# Editing a nanobody against a SixA phosphatase family protein

The target, a SixA phosphatase family protein: MVDTALPTLMLLRHAHSSWDVAGQRDHDRPLDERGRRDAEDLGKRMAADGLRFDAIFCSTAVRARETLQAVQGGAFPSAAVEWREALYALGEEAYYAAVRSRPQARLTLVVGHNPMVAAFAASLAGSREPQAVAALEHGYPTAALAVLRSSLPLGELAPGCCHLIRLIRPKDGERGFTPTL

The starting nanobody binder, numbered sequentially along its chain: QVQLVESGGGLVQAGGSLKVSCAASGRSVNFYIMAWFRQAPGKEREFVSGIVDEDYIYYADSVKGRFTISRDNTKNTVSLQMDSLKPEDTAVYYCAARRYRPGDRVTEGYYDYWGQGTQVTVSS

This is the structural model for those sequences.
């Protein structure tokens, strides 16, 4: 039997990070205390929703890796993490390439960076959802998670093919993580 | 296509302050790497400051500690607060933008979109 449920893509901007170490390369900046707390809180919300990712792509930047580690402390099952320097170093096309590389995935997590992750989310929602695009333009802070439903298999991901279900920010409170129209 | 318009230039005494702003239209500044360049008479355009996101801001050595770049997504602007101005800061200031790609963000060739410039003049 073929499952016809639409795939879901979750786009996480890394949590707040620090310039505490003199001479530190940007790639190597770690989370600060606020960033760790925000990522842990998000992980608890995700675990409460029983999410099981069958694909995870994460930037190689230390702050992205630490964000994922803190979120995974919420105990969602480990798909193998695909570490992608391109999510740190290249443009939004690297985000398309990563997601498309798992064409049959049902629930995919990407951990990345602005401005690329915001631009990627806005591209997927497209001009048909002007309120969604406006929200992404004005509110994609560190540790924010966008939830998008794709009308296409993820191997065919294209601009305008997604619906923004939710954008979760660190201060959005105690609500569970529920897909809606 | 993003369109960029600078404003806020003018005449100021040495030691004074001035803020220049870059208003963007067509697209959100949140989707771009943004920078300020300047060009003094008879000189090549040179990098002043850039912003990748709120956590990654960079400056030319000649302006560090005196200039502050900022971005306002609500007003769709990028601004440059210039303090402790010197006569050698006299130039036309240009706003520039690029969708992210690999490259040297301190060179003018990295950027695709440019404003018309705003004149800043610092008198002795």
């Amino acid at each position: 039997m073929v499952d016809t449920a639409l795939p879901t893509l979750m786009l996480l901007r890394h949590a707040h990070s620090s310039w505490d170490v003199a001479g530190q390369r940007d790639h190597d900046r770690p989370l600060d205390e606020r960033g760790r707390r925000d990522a842990e809180d998000l992980g608890k919300r995700m675990a409460a929703d029983g999410l099981r990712f069958d694909a995870i792509f994460c930037s190689t930047a230390v702050r992205a890796r630490e964000t994922l580690q803190a979120v995974q402390g919420g105990a969602f099952p480990s798909a193998a993490v695909e570490w992608r320097e391109a999510l740190y170093a290249l443009g939004e096309e690297a985000y398309y390439a990563a997601v498309r590389s798992r064409p049959q995935a049902r629930l995919t997590l990407v951990v990345g960076h602005n401005p690329m992750v915001a631009a990627f989310a806005a591209s997927l929602a497209g001009s048909r959802e002007p309120q969604a695009v406006a929200a992404l333009e004005h509110g994609y802070p560190t540790a924010a998670l966008a939830v998008l439903r794709s009308s296409l298999p993820l191997g065919e991901l294209a601009p305008g093919c997604c619906h923004l279900i939710r954008l979760i920010r660190p201060k959005d409170g105690e609500r569970g993580f529920t897909p809606t129209l | 296509q993003v369109q960029l318009v600078e404003s806020g230039g003018g005449l100021v005494q040495a030691g004074g302050s001035l803020k220049v702003s870059c208003a963007a239209s067509g697209r959100s500044v949140n989707f771009y790497i943004m920078a300020w360049f300047r060009q003094a008479p008879g000189k090549e355009r040179e990098f002043v400051s850039g912003i990748v996101d709120e956590d990654y801001i960079y400056y030319a050595d000649s302006v560090k500690g005196r200039f502050t770049i900022s971005r306002d997504n609500t007003k769709n602007t990028v601004s440059l607060q210039m303090d402790s101005l010197k006569p050698e800061d006299t130039a036309v200031y240009y706003c520039a933008a690029r969708r992210y790609r690999p490259g040297d963000r301190v060179t003018e060739g990295y950027y695709d979109y440019w404003g018309q410039g705003t004149q800043v003049t610092v008198s002795s």

Every structure and binding effect here is a computer prediction, not a measurement.

## 1. Positions 52 and 54

The first mutant changes V to R at position 52 and E to K at position 54, both in CDR2. It scores below the starting design, which remains the baseline. Binder V52 only grazes target N114 and P115, while binder E54 forms a salt bridge with target R13. The mutant has no reliable pose, but adding positive charge near that arginine plausibly turns attraction into repulsion.

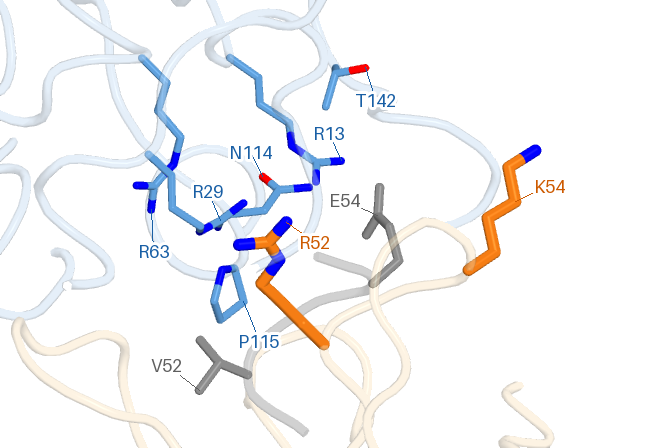
V to R at position 52 and E to K at position 54, with old side chains gray, new ones orange, and target residues, including R13, N114 and P115, blue. The close-ups each come from a single predicted structure, whose polar contacts are dashed; the discussion ignores those that don't recur across predictions.

## 2. Positions 55 and 100

With D to M at position 55 and Y to R at position 100, the nanobody is less likely to bind, by the model. In the baseline, D55 in CDR2 pairs with target R13, and Y100 in CDR3 rests on target L90 and G91. The mutant cannot be placed confidently. Losing a charge pair or putting a charge against leucine could each be responsible.

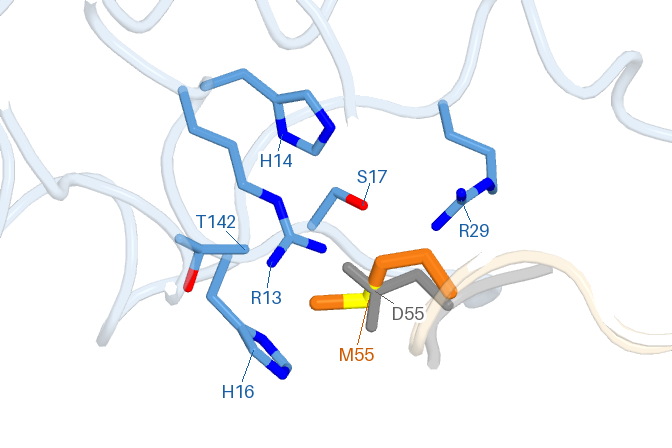
D to M at position 55, overlaid on the baseline pose near target R13, H16 and R29.

## 3. Position 52

On its own, V to I at position 52 scores below the baseline. The binder's valine lightly touches target N114 and P115, and the mutant yields no dependable pose. These contacts do not explain why one extra carbon matters.

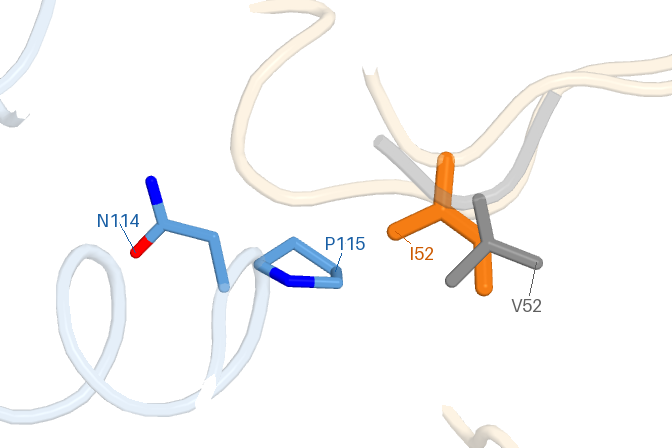
V to I at position 52, overlaid on the baseline pose beside target N114 and P115.

## 4. Position 99

Changing R to K at position 99 in CDR3 gives a mutant that scores above the baseline and replaces it. Both side chains form a salt bridge with E92 on a target helix. Lysine keeps the positive charge in a smaller group, but the contacts offer no clear reason for the gain.

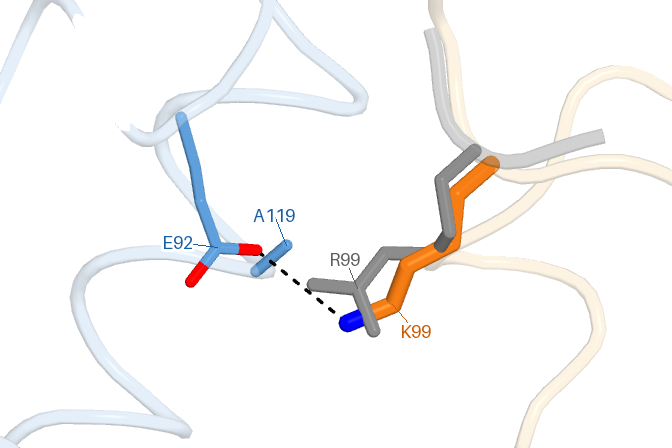
R to K at position 99, with target E92 and A119.

## 5. Position 102

The edit P to S at position 102 makes the nanobody far more likely to bind, by the model, and is carried forward. Proline lies against target L90, whereas serine settles on target A89 and hydrogen-bonds to its backbone through both main chain and side chain.

The pose also shifts. Binder R101 gains a salt bridge with target D26 and packing against target Y88, although it nears the like-charged target R63. Binder K99 loses target E92, and binder Y100 leaves target M116. Proline is rigid and lacks a backbone NH, so removing it may free CDR3 to fit this way.

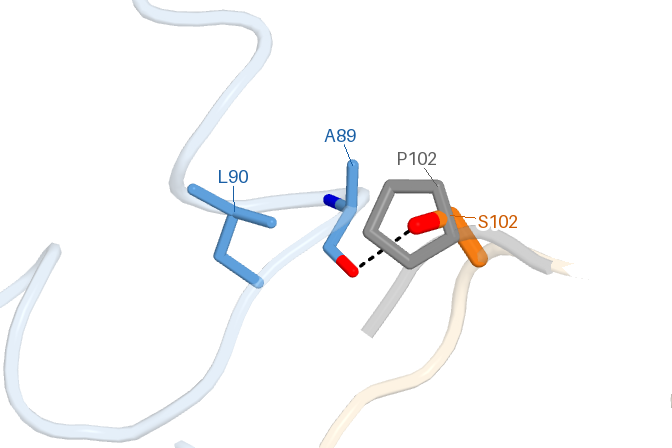
P to S at position 102 beside target A89 and L90, with the old binder overlaid on the new pose.

## 6. Positions 56 and 59

Pairing Y to K at position 56 with Y to G at position 59 scores below the baseline. Binder Y56 packs against target W19 and D26. Lysine forms a salt bridge with that aspartate but approaches the positive target R29, and binder D55 loses its hydrogen bond to target W19. Position 59 makes no lasting target contact either way, though glycine could loosen CDR2.

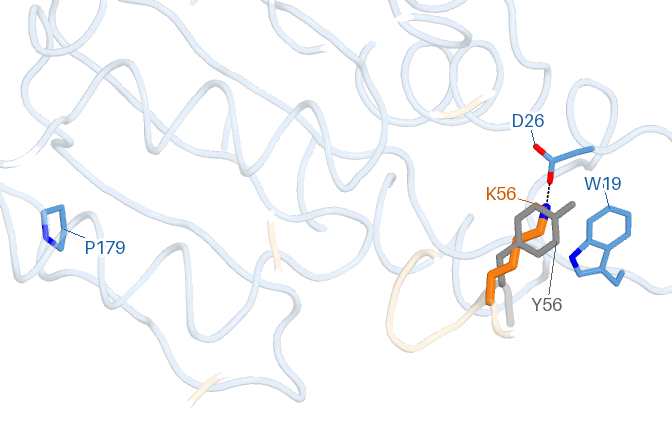
Y to K at position 56, with target W19 and D26.

## 7. Position 55

After D to E at position 55, the nanobody is far less likely to bind, by the model. Binder D55 makes a backbone hydrogen bond to target W19, while the mutant's placement is uncertain. The charge is unchanged, which suggests that side-chain length or loop shape matters here.

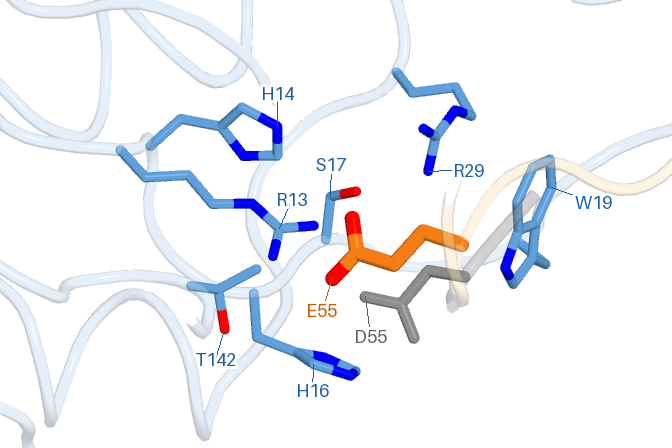
D to E at position 55, near target R13, W19 and R29.

## 8. Positions 100 and 102

This mutant combines Y to F at position 100 with S to A at position 102. It scores above the baseline, and both edits are kept. Each removes a hydroxyl. Binder F100 still covers target L90 and G91, and binder A102 retains the packing and main-chain hydrogen bond with target A89. Serine's side-chain bond therefore looks dispensable, although neither edit can be credited alone.

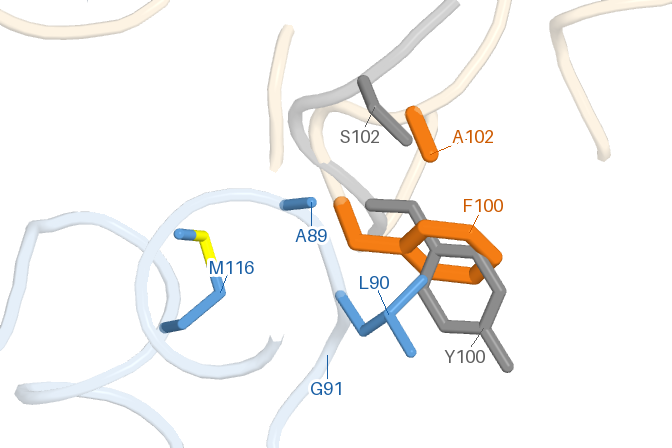
Y to F at position 100 and S to A at position 102, with target A89, L90 and G91.

## 9. Positions 33 and 52

Together, I to P at position 33 and V to I at position 52 make binding more likely, by the model, and set a new baseline. In CDR1, I33 packs against target P115, while proline reaches target M116 as well. Binder I52 only brushes target N114 and P115. Elsewhere, binder R27 bonds to the backbone of target A119, and binder R101 gains a main-chain bond with target L90 and packing against target H113.

The same edit at position 52 scores lower in mutant 3. That hints at proline as the helpful one, but the backgrounds differ, so it is not proof.

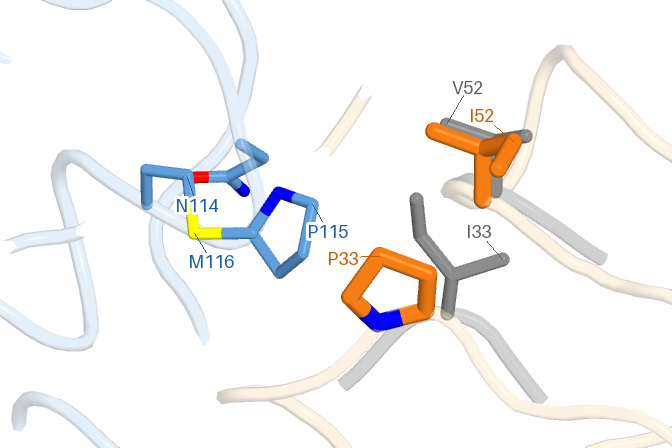
I to P at position 33 and V to I at position 52, with target N114, P115 and M116.

## 10. Position 32

A mutant with Y to D at position 32 scores far below the baseline. Binder Y32 only skims target P115, yet the mutant has no convincing pose. The ring may support the binder's own loops, a role that target contacts would not reveal.

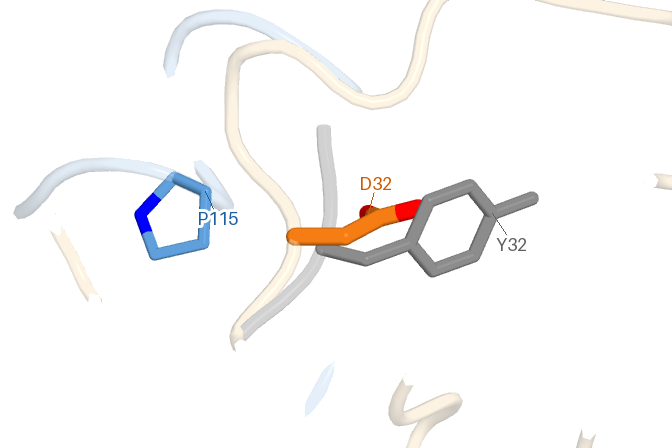
Y to D at position 32, overlaid on the baseline pose beside target P115.

## 11. Positions 32 and 100

Combining Y to H at position 32 and F to H at position 100 leaves the nanobody much less likely to bind, by the model. Binder H32 still grazes target P115, and binder H100 keeps target L90 while adding a hydrogen bond to target E93. However, binder R27 and R101 lose their bonds to the target backbone at A119 and L90, respectively. The new polar contact apparently does not compensate.

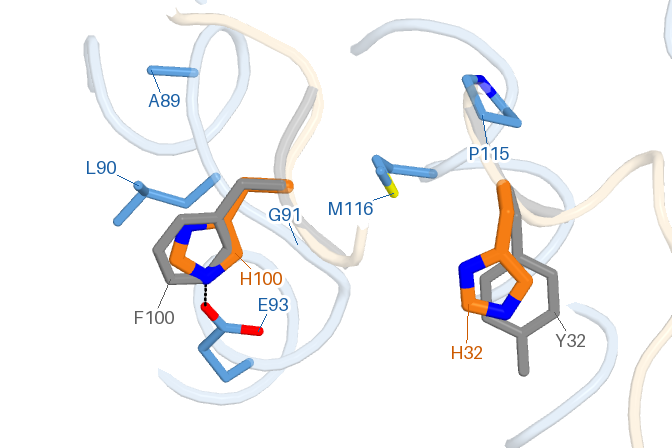
Y to H at position 32 and F to H at position 100, with target L90, E93 and P115.

## 12. Positions 32 and 101

The edits Y to G at position 32 and R to F at position 101 score far below the baseline. Besides pairing with target D26, binder R101 lies against target Y88, H113 and M116 and bonds to the target backbone at A89, L90 and N114. No reliable pose emerges for the mutant. Phenylalanine cannot supply the charge, and glycine removes the ring beside target P115, so either edit may contribute.

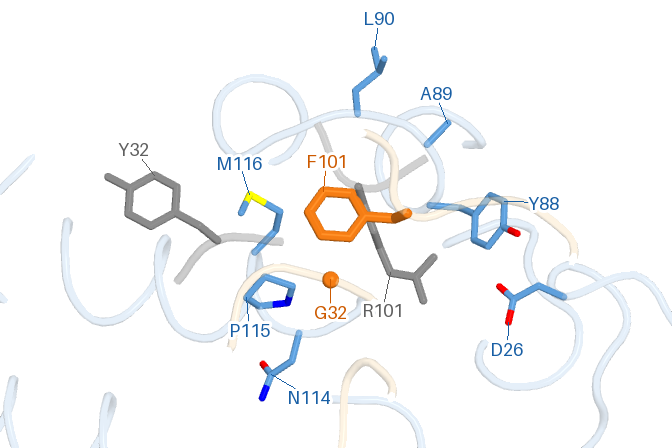
Y to G at position 32 and R to F at position 101, with target D26, Y88 and P115.

## 13. Position 52

With I to D at position 52, binding is far less likely, by the model. Aspartate trades light contact with target N114 and P115 for a hydrogen bond to target W19, and the pose moves. Binder R27 lets go of target E92 and A119 and pairs with target E137, which binder S28 no longer touches. A charge here may favor an arrangement that is poorer overall.

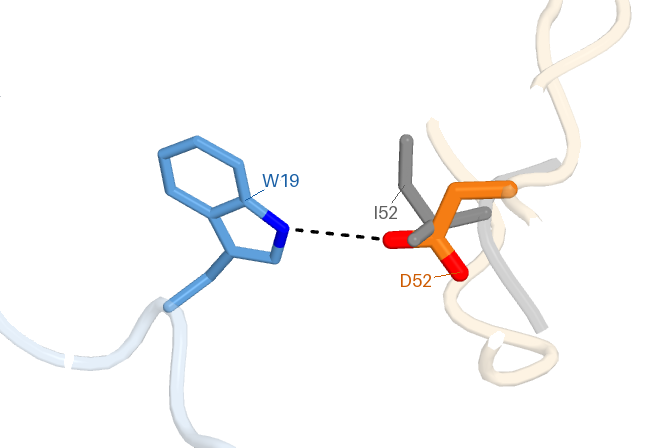
I to D at position 52 beside target W19, with the old binder overlaid on the new pose.

## 14. Position 101

Alone, R to I at position 101 scores far below the baseline. Isoleucine preserves the packing against target Y88, H113 and M116, but loses the salt bridge with target D26 and the hydrogen bonds to the target backbone. Several CDR1 contacts also disappear. Nonpolar bulk seems insufficient without arginine's polar interactions.

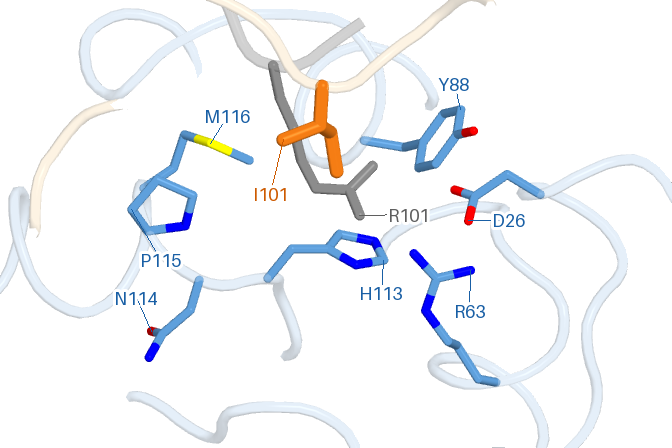
R to I at position 101, with target D26, Y88, H113 and M116.

## 15. Position 33

Changing P to L at position 33 makes the nanobody much less likely to bind, by the model. Leucine keeps target P115 but misses target M116, and the contacts that binder R27 and R101 gain in mutant 9 vanish. This resembles the earlier isoleucine, supporting the idea that compact, rigid proline helps seat the neighboring loops.

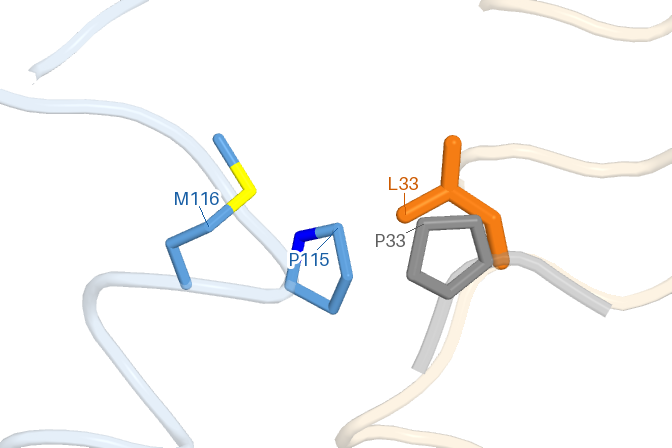
P to L at position 33, with target P115 and M116.

## 16. Positions 53 and 101

A mutant carrying D to S at position 53 and R to E at position 101 scores far below the baseline. Binder D53 and R101 pair with target R13 and D26, respectively. The mutant cannot be positioned reliably, plausibly because one edit removes a needed charge and the other reverses one.

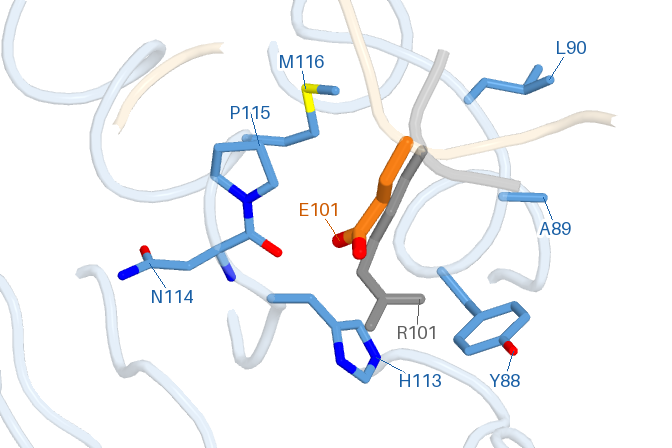
R to E at position 101, overlaid on the baseline pose near target Y88, H113 and M116.

## The resulting design

The best design is mutant 9, which scores far above the start. It carries I to P at position 33, V to I at position 52, R to K at position 99, Y to F at position 100 and P to A at position 102.

Its sequence: QVQLVESGGGLVQAGGSLKVSCAASGRSVNFYPMAWFRQAPGKEREFVSGIIDEDYIYYADSVKGRFTISRDNTKNTVSLQMDSLKPEDTAVYYCAARKFRAGDRVTEGYYDYWGQGTQVTVSS

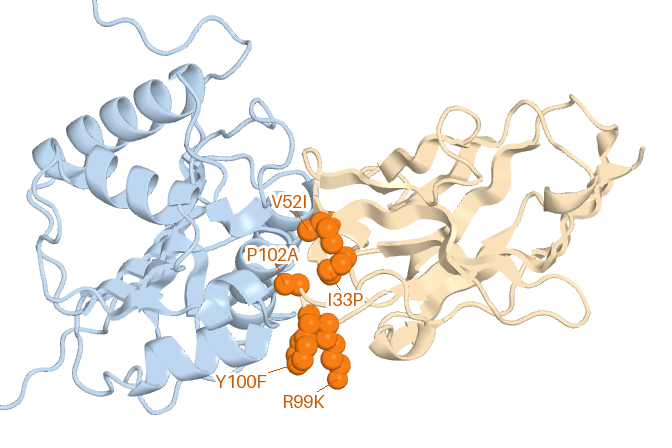
The whole final complex, with the target pale blue, the binder pale orange and side chains that differ from the start as orange spheres.

## What this target wants from a binder

In CDR3, the predictions favor arginine at 101, which combines a salt bridge to target D26 with packing and hydrogen bonds. They also favor a small residue with a free backbone NH at 102, facing target A89, and a nonpolar aromatic ring at 100 against target L90.

In CDR1, the preferred pattern is proline at 33 against target P115 and M116, with tyrosine at 32. Binder R27 pairs with target E92 and binder F31 covers target A118, A119 and A122, although no edit tests either. In CDR2, the predictions favor acids at 53 and 54 facing target R13, aspartate at 55 and tyrosine at 56 beside target W19, and an aliphatic residue at 52.

They disfavor charge at 52, a longer side chain at 55, leucine at 33, proline at 102, and every tested replacement of binder Y32 or R101.